# Reading an antibody interface on Stard4

A loop lysine stands out on the target, mouse StAR-related lipid transfer protein 4 (Stard4): two glutamates and three tyrosines of the starting antibody Fv surround it.

Target sequence: ASISTKLQNTLIQYHSIKEDEWRVAKKVKDVTVWRKPSEEFNGYLYKAQGVMDDVVNNVIDHIRPGPWRLDWDRLMTSLDVLEHFEENCCVMRYTTAGQLLNIISPREFVDFSYTVGYEEGLLSCGVSVEWSETRPEFVRGYNHPCGWFCVPLKDSPSQSLLTGYIQTDLRGMIPQSAVDTAMASTLANFYSDLRKGLR

Starting design: VH: QVQLQESGPGLVKPSQTLSLTCTVSGYSISSGYYWGWIRQHPGKGLEWIGSIYHSGETYYNPSLKSLVTISADTSKNQFSLKLSSVTAADTAVYYCAREVDYYDSEGYMDVWGQGTTVTVSS VL: DIQMTQSPSSVSASVGDRVTITCKASQGINSYLAWYQQKPGKAPEPLIYAASYLQSGVPSRFSGSGSGTDFTLTISSLQPEDFATYYCQQSYETPYTFGQGTKLEIK

Predicted starting complex, target first:
């Protein structure tokens, strides 16, 4: 309860950051990705935004832990729900594929996930938690407070505006330029992959 | 090895529709990537026309958007370009290419066809 | 649209020379830049992606560097097969755009 409230408030705070604090990182296929220095770690807080051709509930149901995530998200290679608290919150463990000729080797994350109402839409947010079991084929990464806001478009209620905030510490010994390239591209591809999955 | 091969008529009259097909071998187009068309004008640089994902999602160069259609036929492992209302300015070598859609190298063309010359002339 | 400007337009060099080709973007593109090699009558072939990562099978004498607006392709010791036209391409935003090319000729 305290963790979920703090997480939610942090994401709402990110959603209020003024536009002039952001710098564009990538702008492809009807998606814009921005970044600014993170206050959580030595890295960047990324923001992404784009329109989805579906209603809020279906968009968020494809993002939150659930049966459809592995069908469309090509970066995510596995997902396990480790603890289930309520319909809207859990602890999950997921893994990601290697990137940049495996300069970024496969990662695993153990995250608390929480979904809640936000205005006329939903916020699905998360943060990594401590989990002692590790596996040698993965580097354990850490997601600082992150999440997805999804609200209906005012003039087109069959469409949604999807805005994400991501700040991931990939850990390990990775050149910073490789991290920066991979993170912005990952967010842009998230949108195109999700659009394919909603069809 | 993945190979791409363009086919179609080399001569097209002004105002007609240019129609090209790219046949892909060594990789199923339904397995991923975007599939793109690029053209090279005589004595000029390269111009990206557009790209398609096998499910039908397309992205076009805005300068050509109203004139261009890209489509895919996964059963034949092919994708195609149609460019309507052509003029002499559309004379070029046309290439099909595989566009990397991985999160670390998006927009990079890692395999190209051999190219096919299309001349627009009366 | 982001304009990509290469220089020089052509360069003459001898086998064994070190050659540097530059590419300048009309705005910042971070590291979203690729390099291609095109021999006469042939399609472009990929060399480098993400400004500095060599495509599989590309000889190590090729290297790329830069970020933001200014990028370079370097060939450390020219071989006879390196005489070609080289193109840069940005993938920072759609539409993807290419430089006008740099022709590398034998001296």

All structures and outcomes here are computed, and none has been checked by experiment. Numbering runs sequentially along each chain. Binder residues carry VH or VL, and unprefixed residues are the target's. Each variant is built on, and compared with, the best design so far.

## VH E57S, S105L; VL E93S

Problem: VH Glu57 grazes the helix around Lys196, VH Ser105 has no lasting contact, and VL Glu93 rests against Lys27. What do two serines and a leucine offer?

Solution: Predicted binding is essentially unchanged, so nothing is kept. VH Ser57 hydrogen-bonds to Arg199 and VH Leu105 meets Leu100, but VH Tyr34 loses its packing against Lys196, perhaps offsetting them.

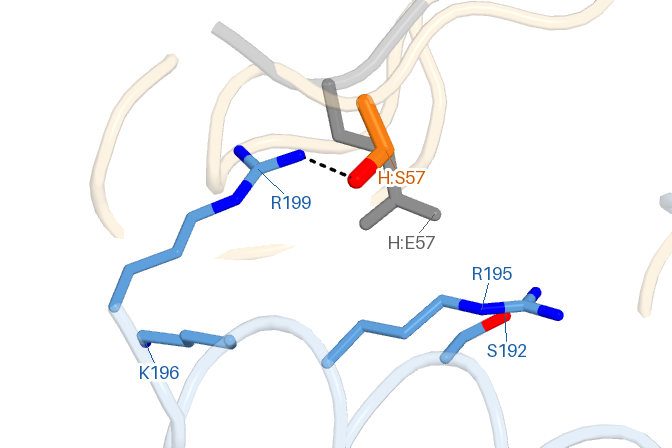
VH E57S near Lys196 and Arg199, with the old side chain gray, the new orange and target residues blue. Throughout, dashed lines are the polar contacts of just the one model drawn; a bond that most other predictions lack is treated as absent in the text.

## VH E57S, D104L; VL E93S

Problem: VH Asp104 lies against Leu100. What if the same serines accompany a leucine here?

Solution: A slight predicted gain carries all three mutations forward. VH Leu104 touches Leu100 and Thr181, VL Ser93 still meets Lys27, and VH Ser57 has no stable partner. Extra packing may help, though no mutation is isolated.

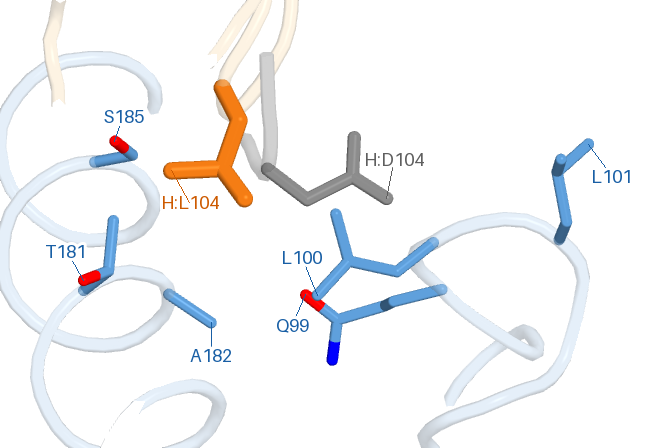
VH D104L beside Leu100 and Thr181.

## VH Y34F, L104D; VL S91A

Problem: VH Tyr34 contacts Lys29 and Lys196, VH Leu104 contacts Leu100 and Thr181, and VL Ser91's backbone bonds to Lys26. What follows from removing two hydroxyls and restoring aspartate?

Solution: The predicted effect is neutral, and the variant is set aside. VH Phe34 keeps only Lys29, and VH Asp104 only Leu100. VL Ala91 retains the backbone bond, which needs no hydroxyl.

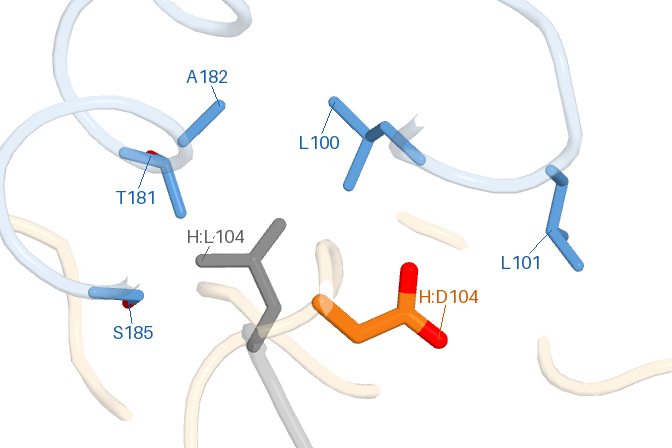
VH L104D beside Leu100 and Thr181.

## VH L104E, S105G

Problem: VH Leu104 spans Leu100 and Thr181, while VH Ser105 lacks a partner. How do glutamate and glycine compare?

Solution: They are predicted to diminish binding and are dropped. VH Glu104 bonds to Leu100's backbone, but VH Asp101 loses a salt bridge to Lys196. Glycine may loosen this loop, CDR-H3.

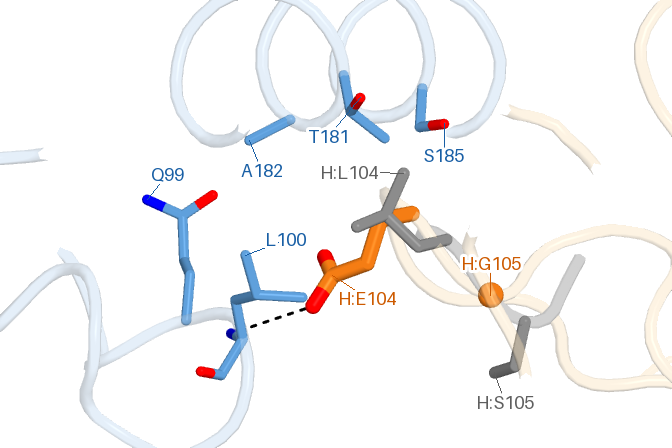
VH L104E and S105G near Leu100 and Ser185.

## VH Y103K; VL S91M

Problem: VH Tyr103 nestles against Leu75 and Gln99, and VL Ser91's backbone bonds to Lys26. Do lysine and methionine suit these places?

Solution: A large predicted loss rules the pair out, leaving no reliable model of the complex. Lost aromatic packing or crowding near Lys26 could be responsible.

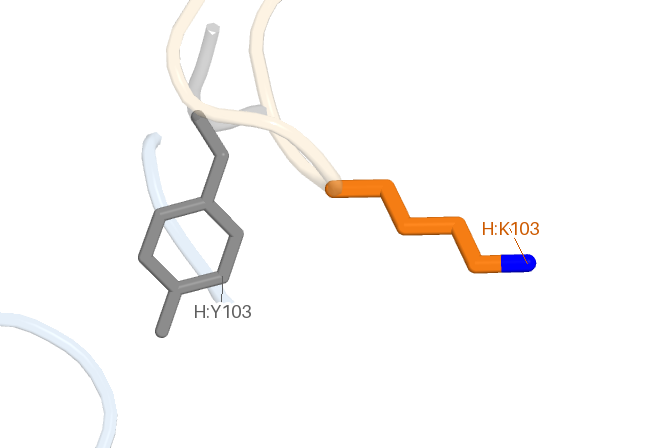
VH Y103K, with the earlier binder overlaid on the new pose.

## VH L104D, S105A

Problem: VH Leu104 touches Leu100 and Thr181, while VH Ser105 is unengaged. What about aspartate paired with alanine?

Solution: The pair is predicted to stabilize the complex slightly and is kept. VH Asp104 holds Leu100, now joined by VL Tyr53. VH Ala105 makes no lasting contact, so any contribution is probably indirect.

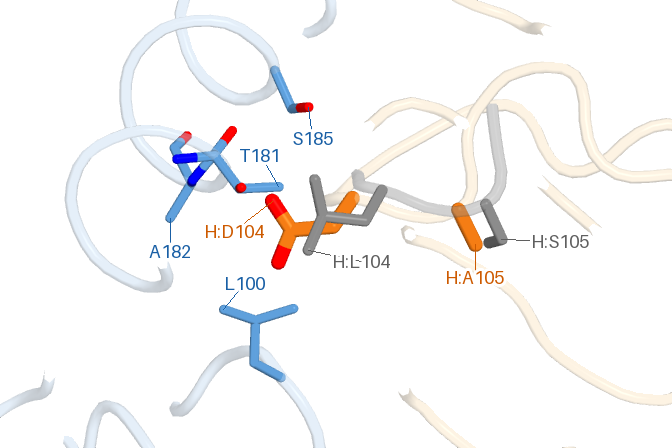
VH L104D and S105A near Leu100 and Ser185.

## VH A105S; VL N30H, S31N

Problem: VL Asn30 bonds to Ala25's backbone, VL Ser31 brushes Thr181, and VH Ala105 has no partner. How does remodelling CDR-L1 fare with serine restored in CDR-H3?

Solution: This variant is expected to be a much weaker binder and is discarded. Its placement is too uncertain for contacts to explain why.

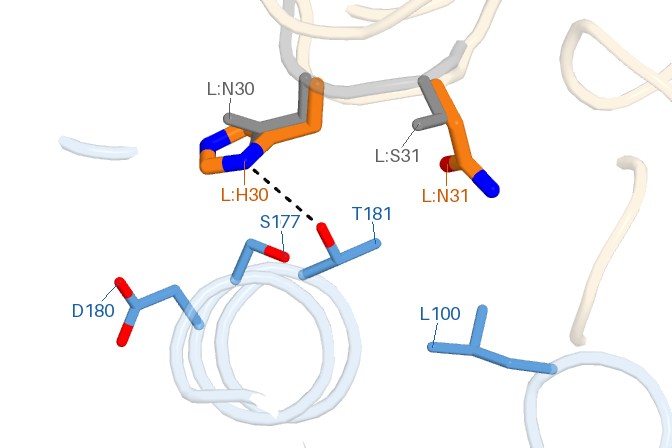
VL N30H and S31N near Asp180 and Thr181, with the earlier binder overlaid on the new pose.

## VH D104Y, A105S

Problem: VH Asp104 leans on Leu100, beside the unengaged VH Ala105. Does tyrosine followed by serine fit?

Solution: The predicted effect is probably negative, so neither stays. VH Tyr104 touches Leu100 but VL Tyr53 no longer does, suggesting the ring adds no net packing.

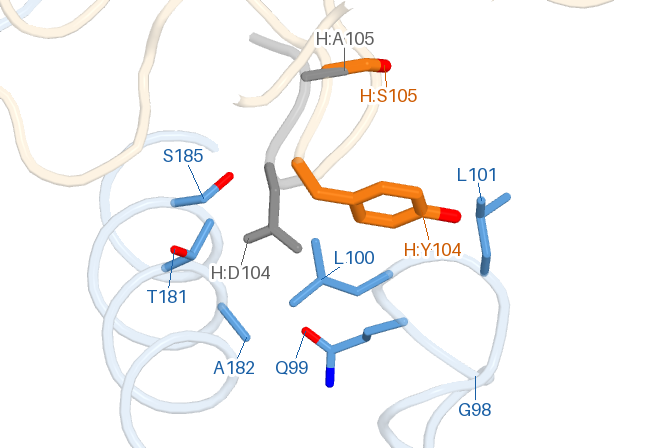
VH D104Y and A105S near Gln99, Leu100 and Leu101.

## VH H54D, A105S; VL T94F

Problem: VL Thr94 touches Val28 and bonds to the backbones of Lys27 and Lys29. Neither VH residue has a stable contact. What happens when all three change?

Solution: The mutations are predicted to destabilize the complex greatly and are rejected. No dependable pose emerges, but phenylalanine may be too bulky for the close backbone pairing.

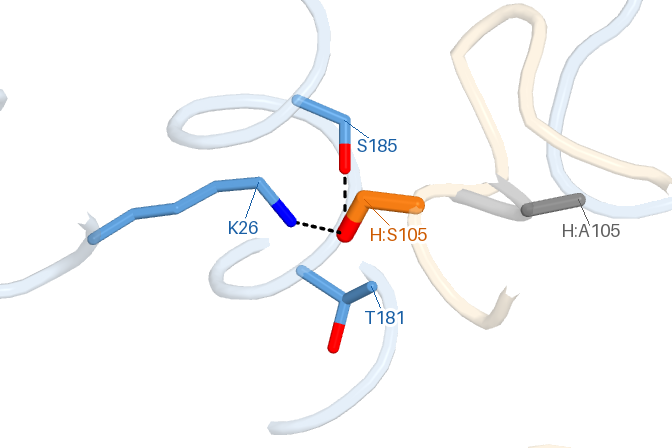
VH A105S with Lys26, Thr181 and Ser185.

## VH V100P, A105S

Problem: Neither VH Val100 nor VH Ala105 consistently touches the target. Do proline and serine make a difference?

Solution: They bring a predicted loss and are dropped. Both remain out of contact, yet backbone bonds from VH Asp101 to Arg74 and VH Tyr103 to Asn189 disappear. Proline plausibly reshapes the loop.

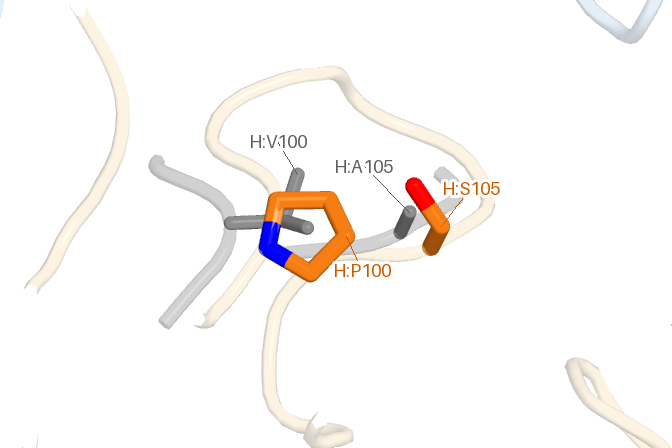
A close view of VH V100P and A105S.

## VH D101E, A105S

Problem: VH Asp101 forms salt bridges with Arg74 and Lys196, near the like-charged Asp193. How does a longer acid fare, with serine replacing the unengaged VH Ala105?

Solution: The predicted effect is strongly negative, and neither is kept. VH Glu101 retains both bridges, but its backbone bond moves from Arg74 to Asn189, and VH Tyr103 loses its own bond to Asn189. The extra methylene may displace the loop.

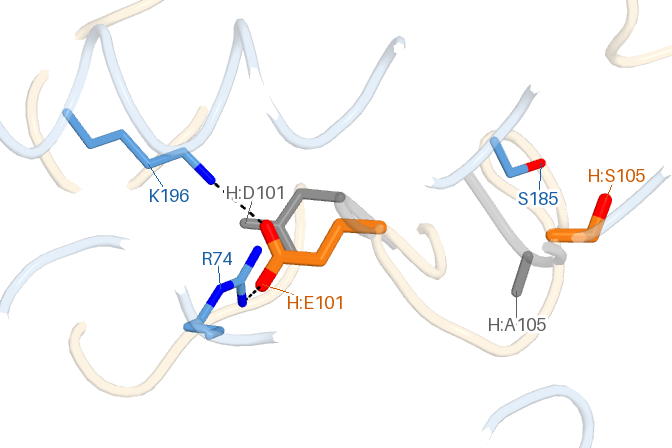
VH D101E and A105S with Arg74, Ser185 and Lys196.

## VH A105S, M109F, V111Y

Problem: VH Ala105, VH Met109 and VH Val111 all lack lasting target contacts. What can a serine and two rings do?

Solution: Together they are predicted to boost binding, and all are adopted. VH Ser105 skims Ser185 and the rings stay out of contact, while VH Tyr103 gains Arg74, Gly98 and Thr186 as partners. This suggests an effect through loop shape.

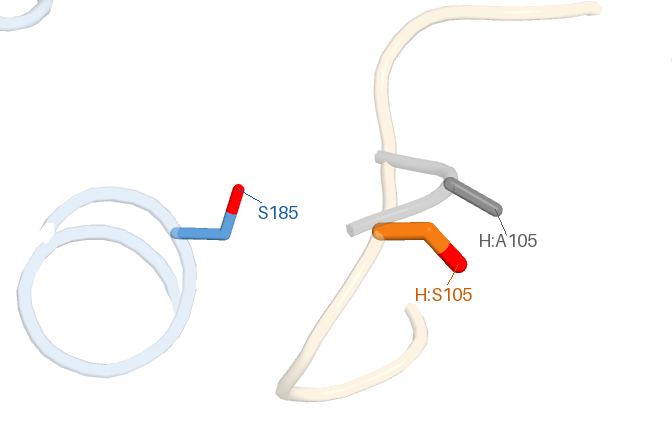
VH A105S beside Ser185.

## VH Y53Q, E99W, E106Q

Problem: VH Tyr53 rests on Lys196, VH Glu99 pairs with Lys29, and VH Glu106 pairs with Lys26. Can two glutamines and a tryptophan serve instead?

Solution: A far weaker binder is expected, so the variant is abandoned. It cannot be placed reliably, though removing two acids that face lysines is a plausible cause.

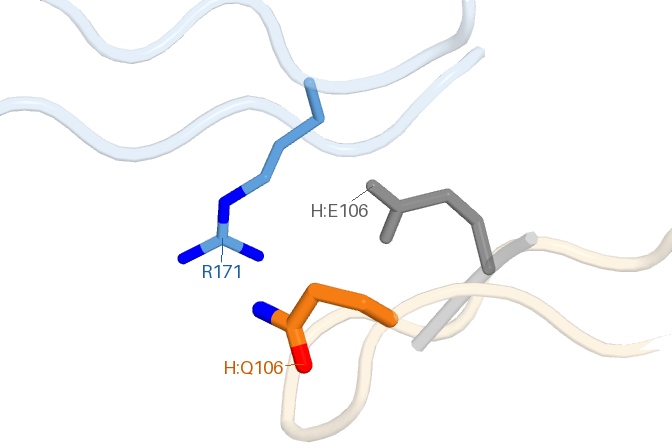
VH E106Q with Arg171, the earlier binder overlaid on the new pose.

## VH Y103F, F109M, Y111V

Problem: VH Tyr103 contacts Arg74, Leu75, Gln99 and Asn189, and bonds to the backbones of Gly98 and Thr186. What if it loses its hydroxyl while the two noncontacting rings revert?

Solution: The result is a predicted loss, and nothing carries forward. VH Phe103 gives up Arg74 and both bonds. The hydroxyl may matter, but so may the reversions.

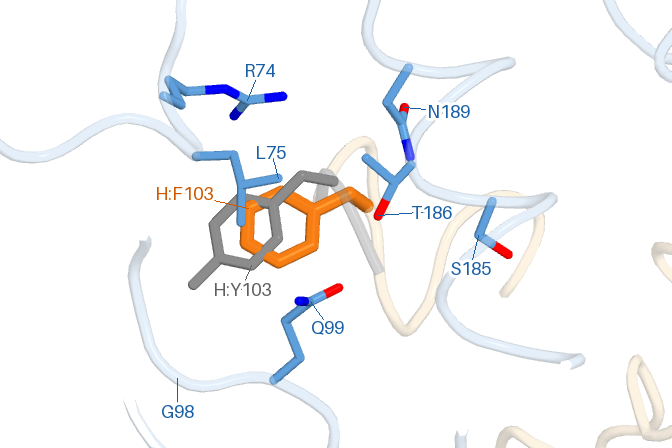
VH Y103F among Arg74, Leu75, Gly98 and Asn189.

## VH S105T, F109M, Y111V

Problem: VH Ser105 only skims Ser185. How does threonine fare with the same reversions?

Solution: A predicted loss is probable, so the variant is passed over. VH Thr105 grazes Asn189, while VH Tyr103 loses Gln99 and Thr186, perhaps through a loop shift.

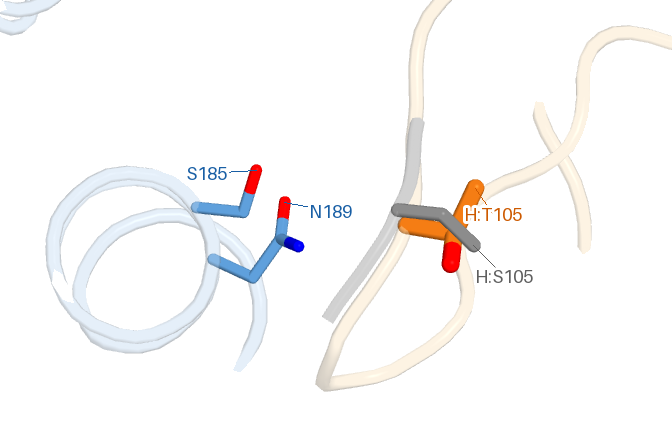
VH S105T near Ser185 and Asn189.

## VH Y102S, F109M, Y111V

Problem: VH Tyr102 bonds to Asn189 through its backbone. What does serine do here, again with both reversions?

Solution: The predicted effect is slightly positive, and all three are kept. VH Ser102 preserves the bond and VH Tyr103 reaches Ala97. The removed ring appears dispensable, and a smaller residue may let the loop settle.

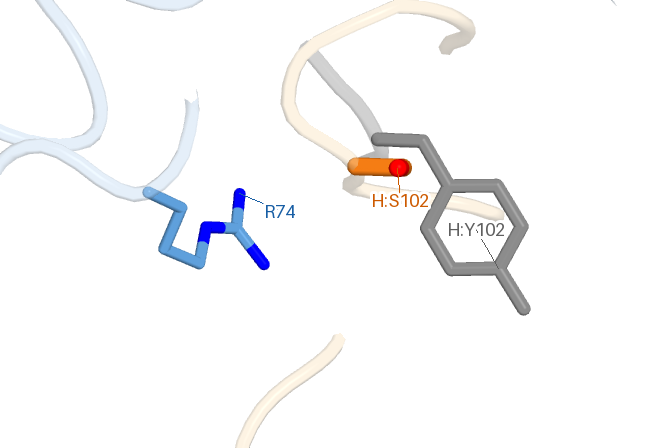
VH Y102S beside Arg74.

## VL N30Y, Y92W

Problem: VL Asn30 bonds to Ala25, while VL Tyr92 lies along Val24 to Lys27. Is there room for larger aromatics?

Solution: A slightly stronger binder is expected, and both stay. VL Tyr30 covers Asp180 and Thr181. VL Trp92 bonds to Ala25's backbone and touches Lys26, Thr181 and Ala184. Spanning strand and helix likely helps.

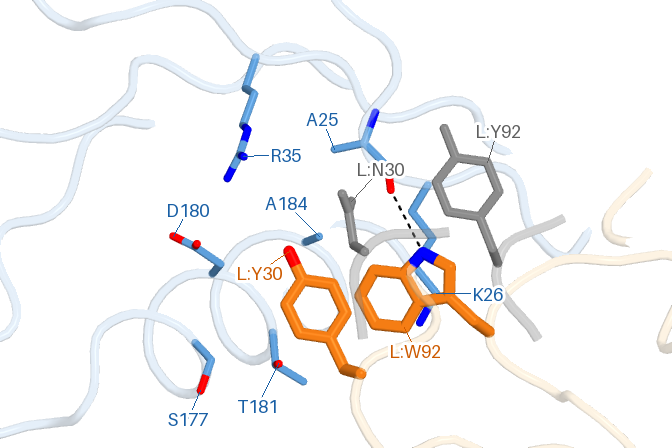
VL Y92W and N30Y among Ala25, Lys26, Asp180 and Thr181.

## VH Y34Q, S55Q, Y103H; VL S93F

Problem: VH Tyr34 contacts Lys29 and Lys196, VH Ser55 meets Arg199, and VH Tyr103 sits between Arg74, Leu75 and the helix. VL Ser93 bonds to Lys27's backbone. How do three polar replacements and a phenylalanine compare?

Solution: They are predicted to destabilize the complex and are dropped. VH Gln34, VH Gln55 and VH His103 add hydrogen bonds to Lys29, Arg199 and Arg74 respectively, and VL Phe93 touches Lys27. Reduced tyrosine packing and the lost VH Glu106 bridge to Lys26 may outweigh these.

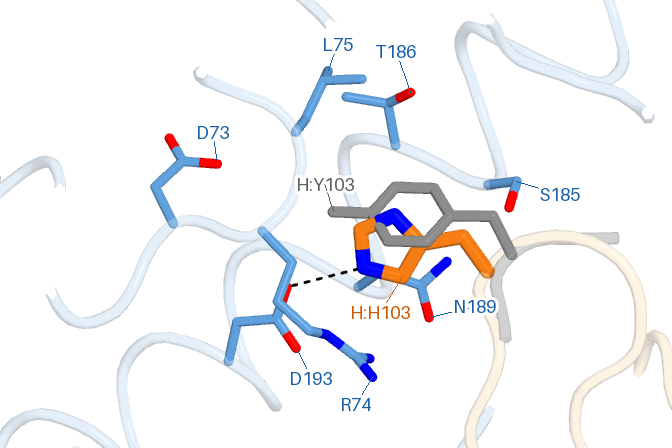
VH Y103H among Arg74, Asn189 and Asp193.

## VH S57N, S102T, S105I; VL K24R, Y53T

Problem: VH Ser57 brushes Arg195 and Arg199, VH Ser102 grazes Arg74, and VL Tyr53 rests on Leu101. VH Ser105 and VL Lys24 lack partners. What do these peripheral mutations add up to?

Solution: They yield a slight predicted gain and are kept. The new residues touch the target faintly at most. VH Tyr59 gains Asp30 while VH Tyr103 loses partners, so contacts do not explain the result.

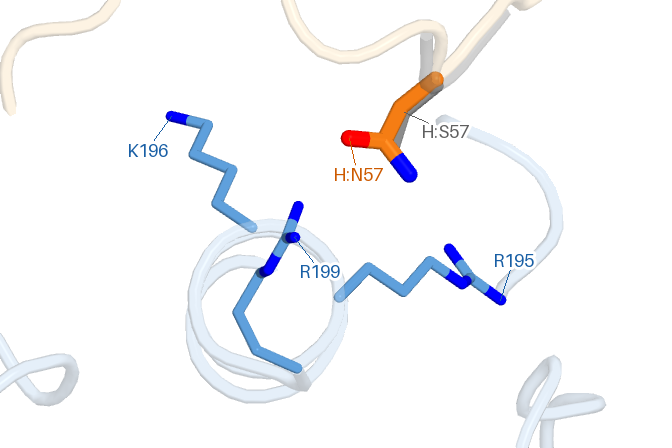
VH S57N near Arg195, Lys196 and Arg199.

## The resulting design

This last variant is the best overall and is expected to bind far more strongly than the start. It carries VH E57N, Y102T and S105I, with VL K24R, N30Y, Y53T, Y92W and E93S.

Final design: VH: QVQLQESGPGLVKPSQTLSLTCTVSGYSISSGYYWGWIRQHPGKGLEWIGSIYHSGNTYYNPSLKSLVTISADTSKNQFSLKLSSVTAADTAVYYCAREVDTYDIEGYMDVWGQGTTVTVSS VL: DIQMTQSPSSVSASVGDRVTITCRASQGIYSYLAWYQQKPGKAPEPLIYAASTLQSGVPSRFSGSGSGTDFTLTISSLQPEDFATYYCQQSWSTPYTFGQGTKLEIK

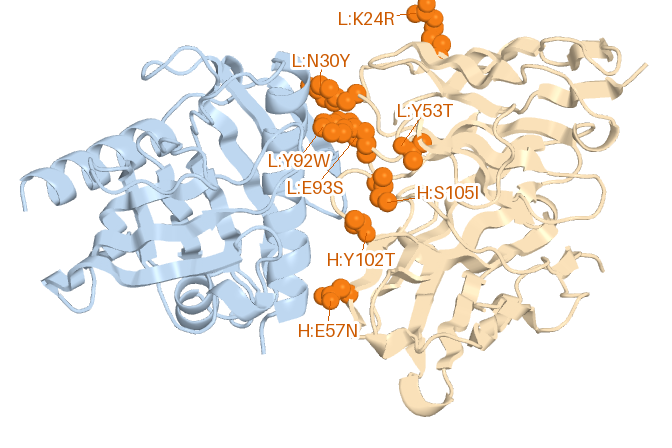
The final complex, with the target pale blue, the binder pale orange and side chains that differ from the start as orange spheres.

## What Stard4 wants from a binder

The predictions favor acids facing this site's basic residues: VH Glu99 for Lys29, and the short VH Asp101 between Arg74 and Lys196. They favor aromatic packing too, with VH Tyr34, VH Tyr53 and VH Tyr59 against the lysines, VH Tyr103 against Arg74 and Asn189, and VL Tyr30 with VL Trp92 around Thr181.

Compact VL Ser93 and VL Thr94 suit the exposed backbone from Lys27 to Lys29. Aspartate or leucine at VH position 104 can meet Leu100, and VH position 102 accepts small polar residues.

Although mutations come in groups, the predictions argue against lengthening VH Asp101, replacing VH Tyr103, removing VH Glu99 and VH Glu106 together, or placing proline at VH position 100 or a bulky ring at VL position 94. Even CDR-H3 residues that never touch the target deserve care, since they appear to position those that do.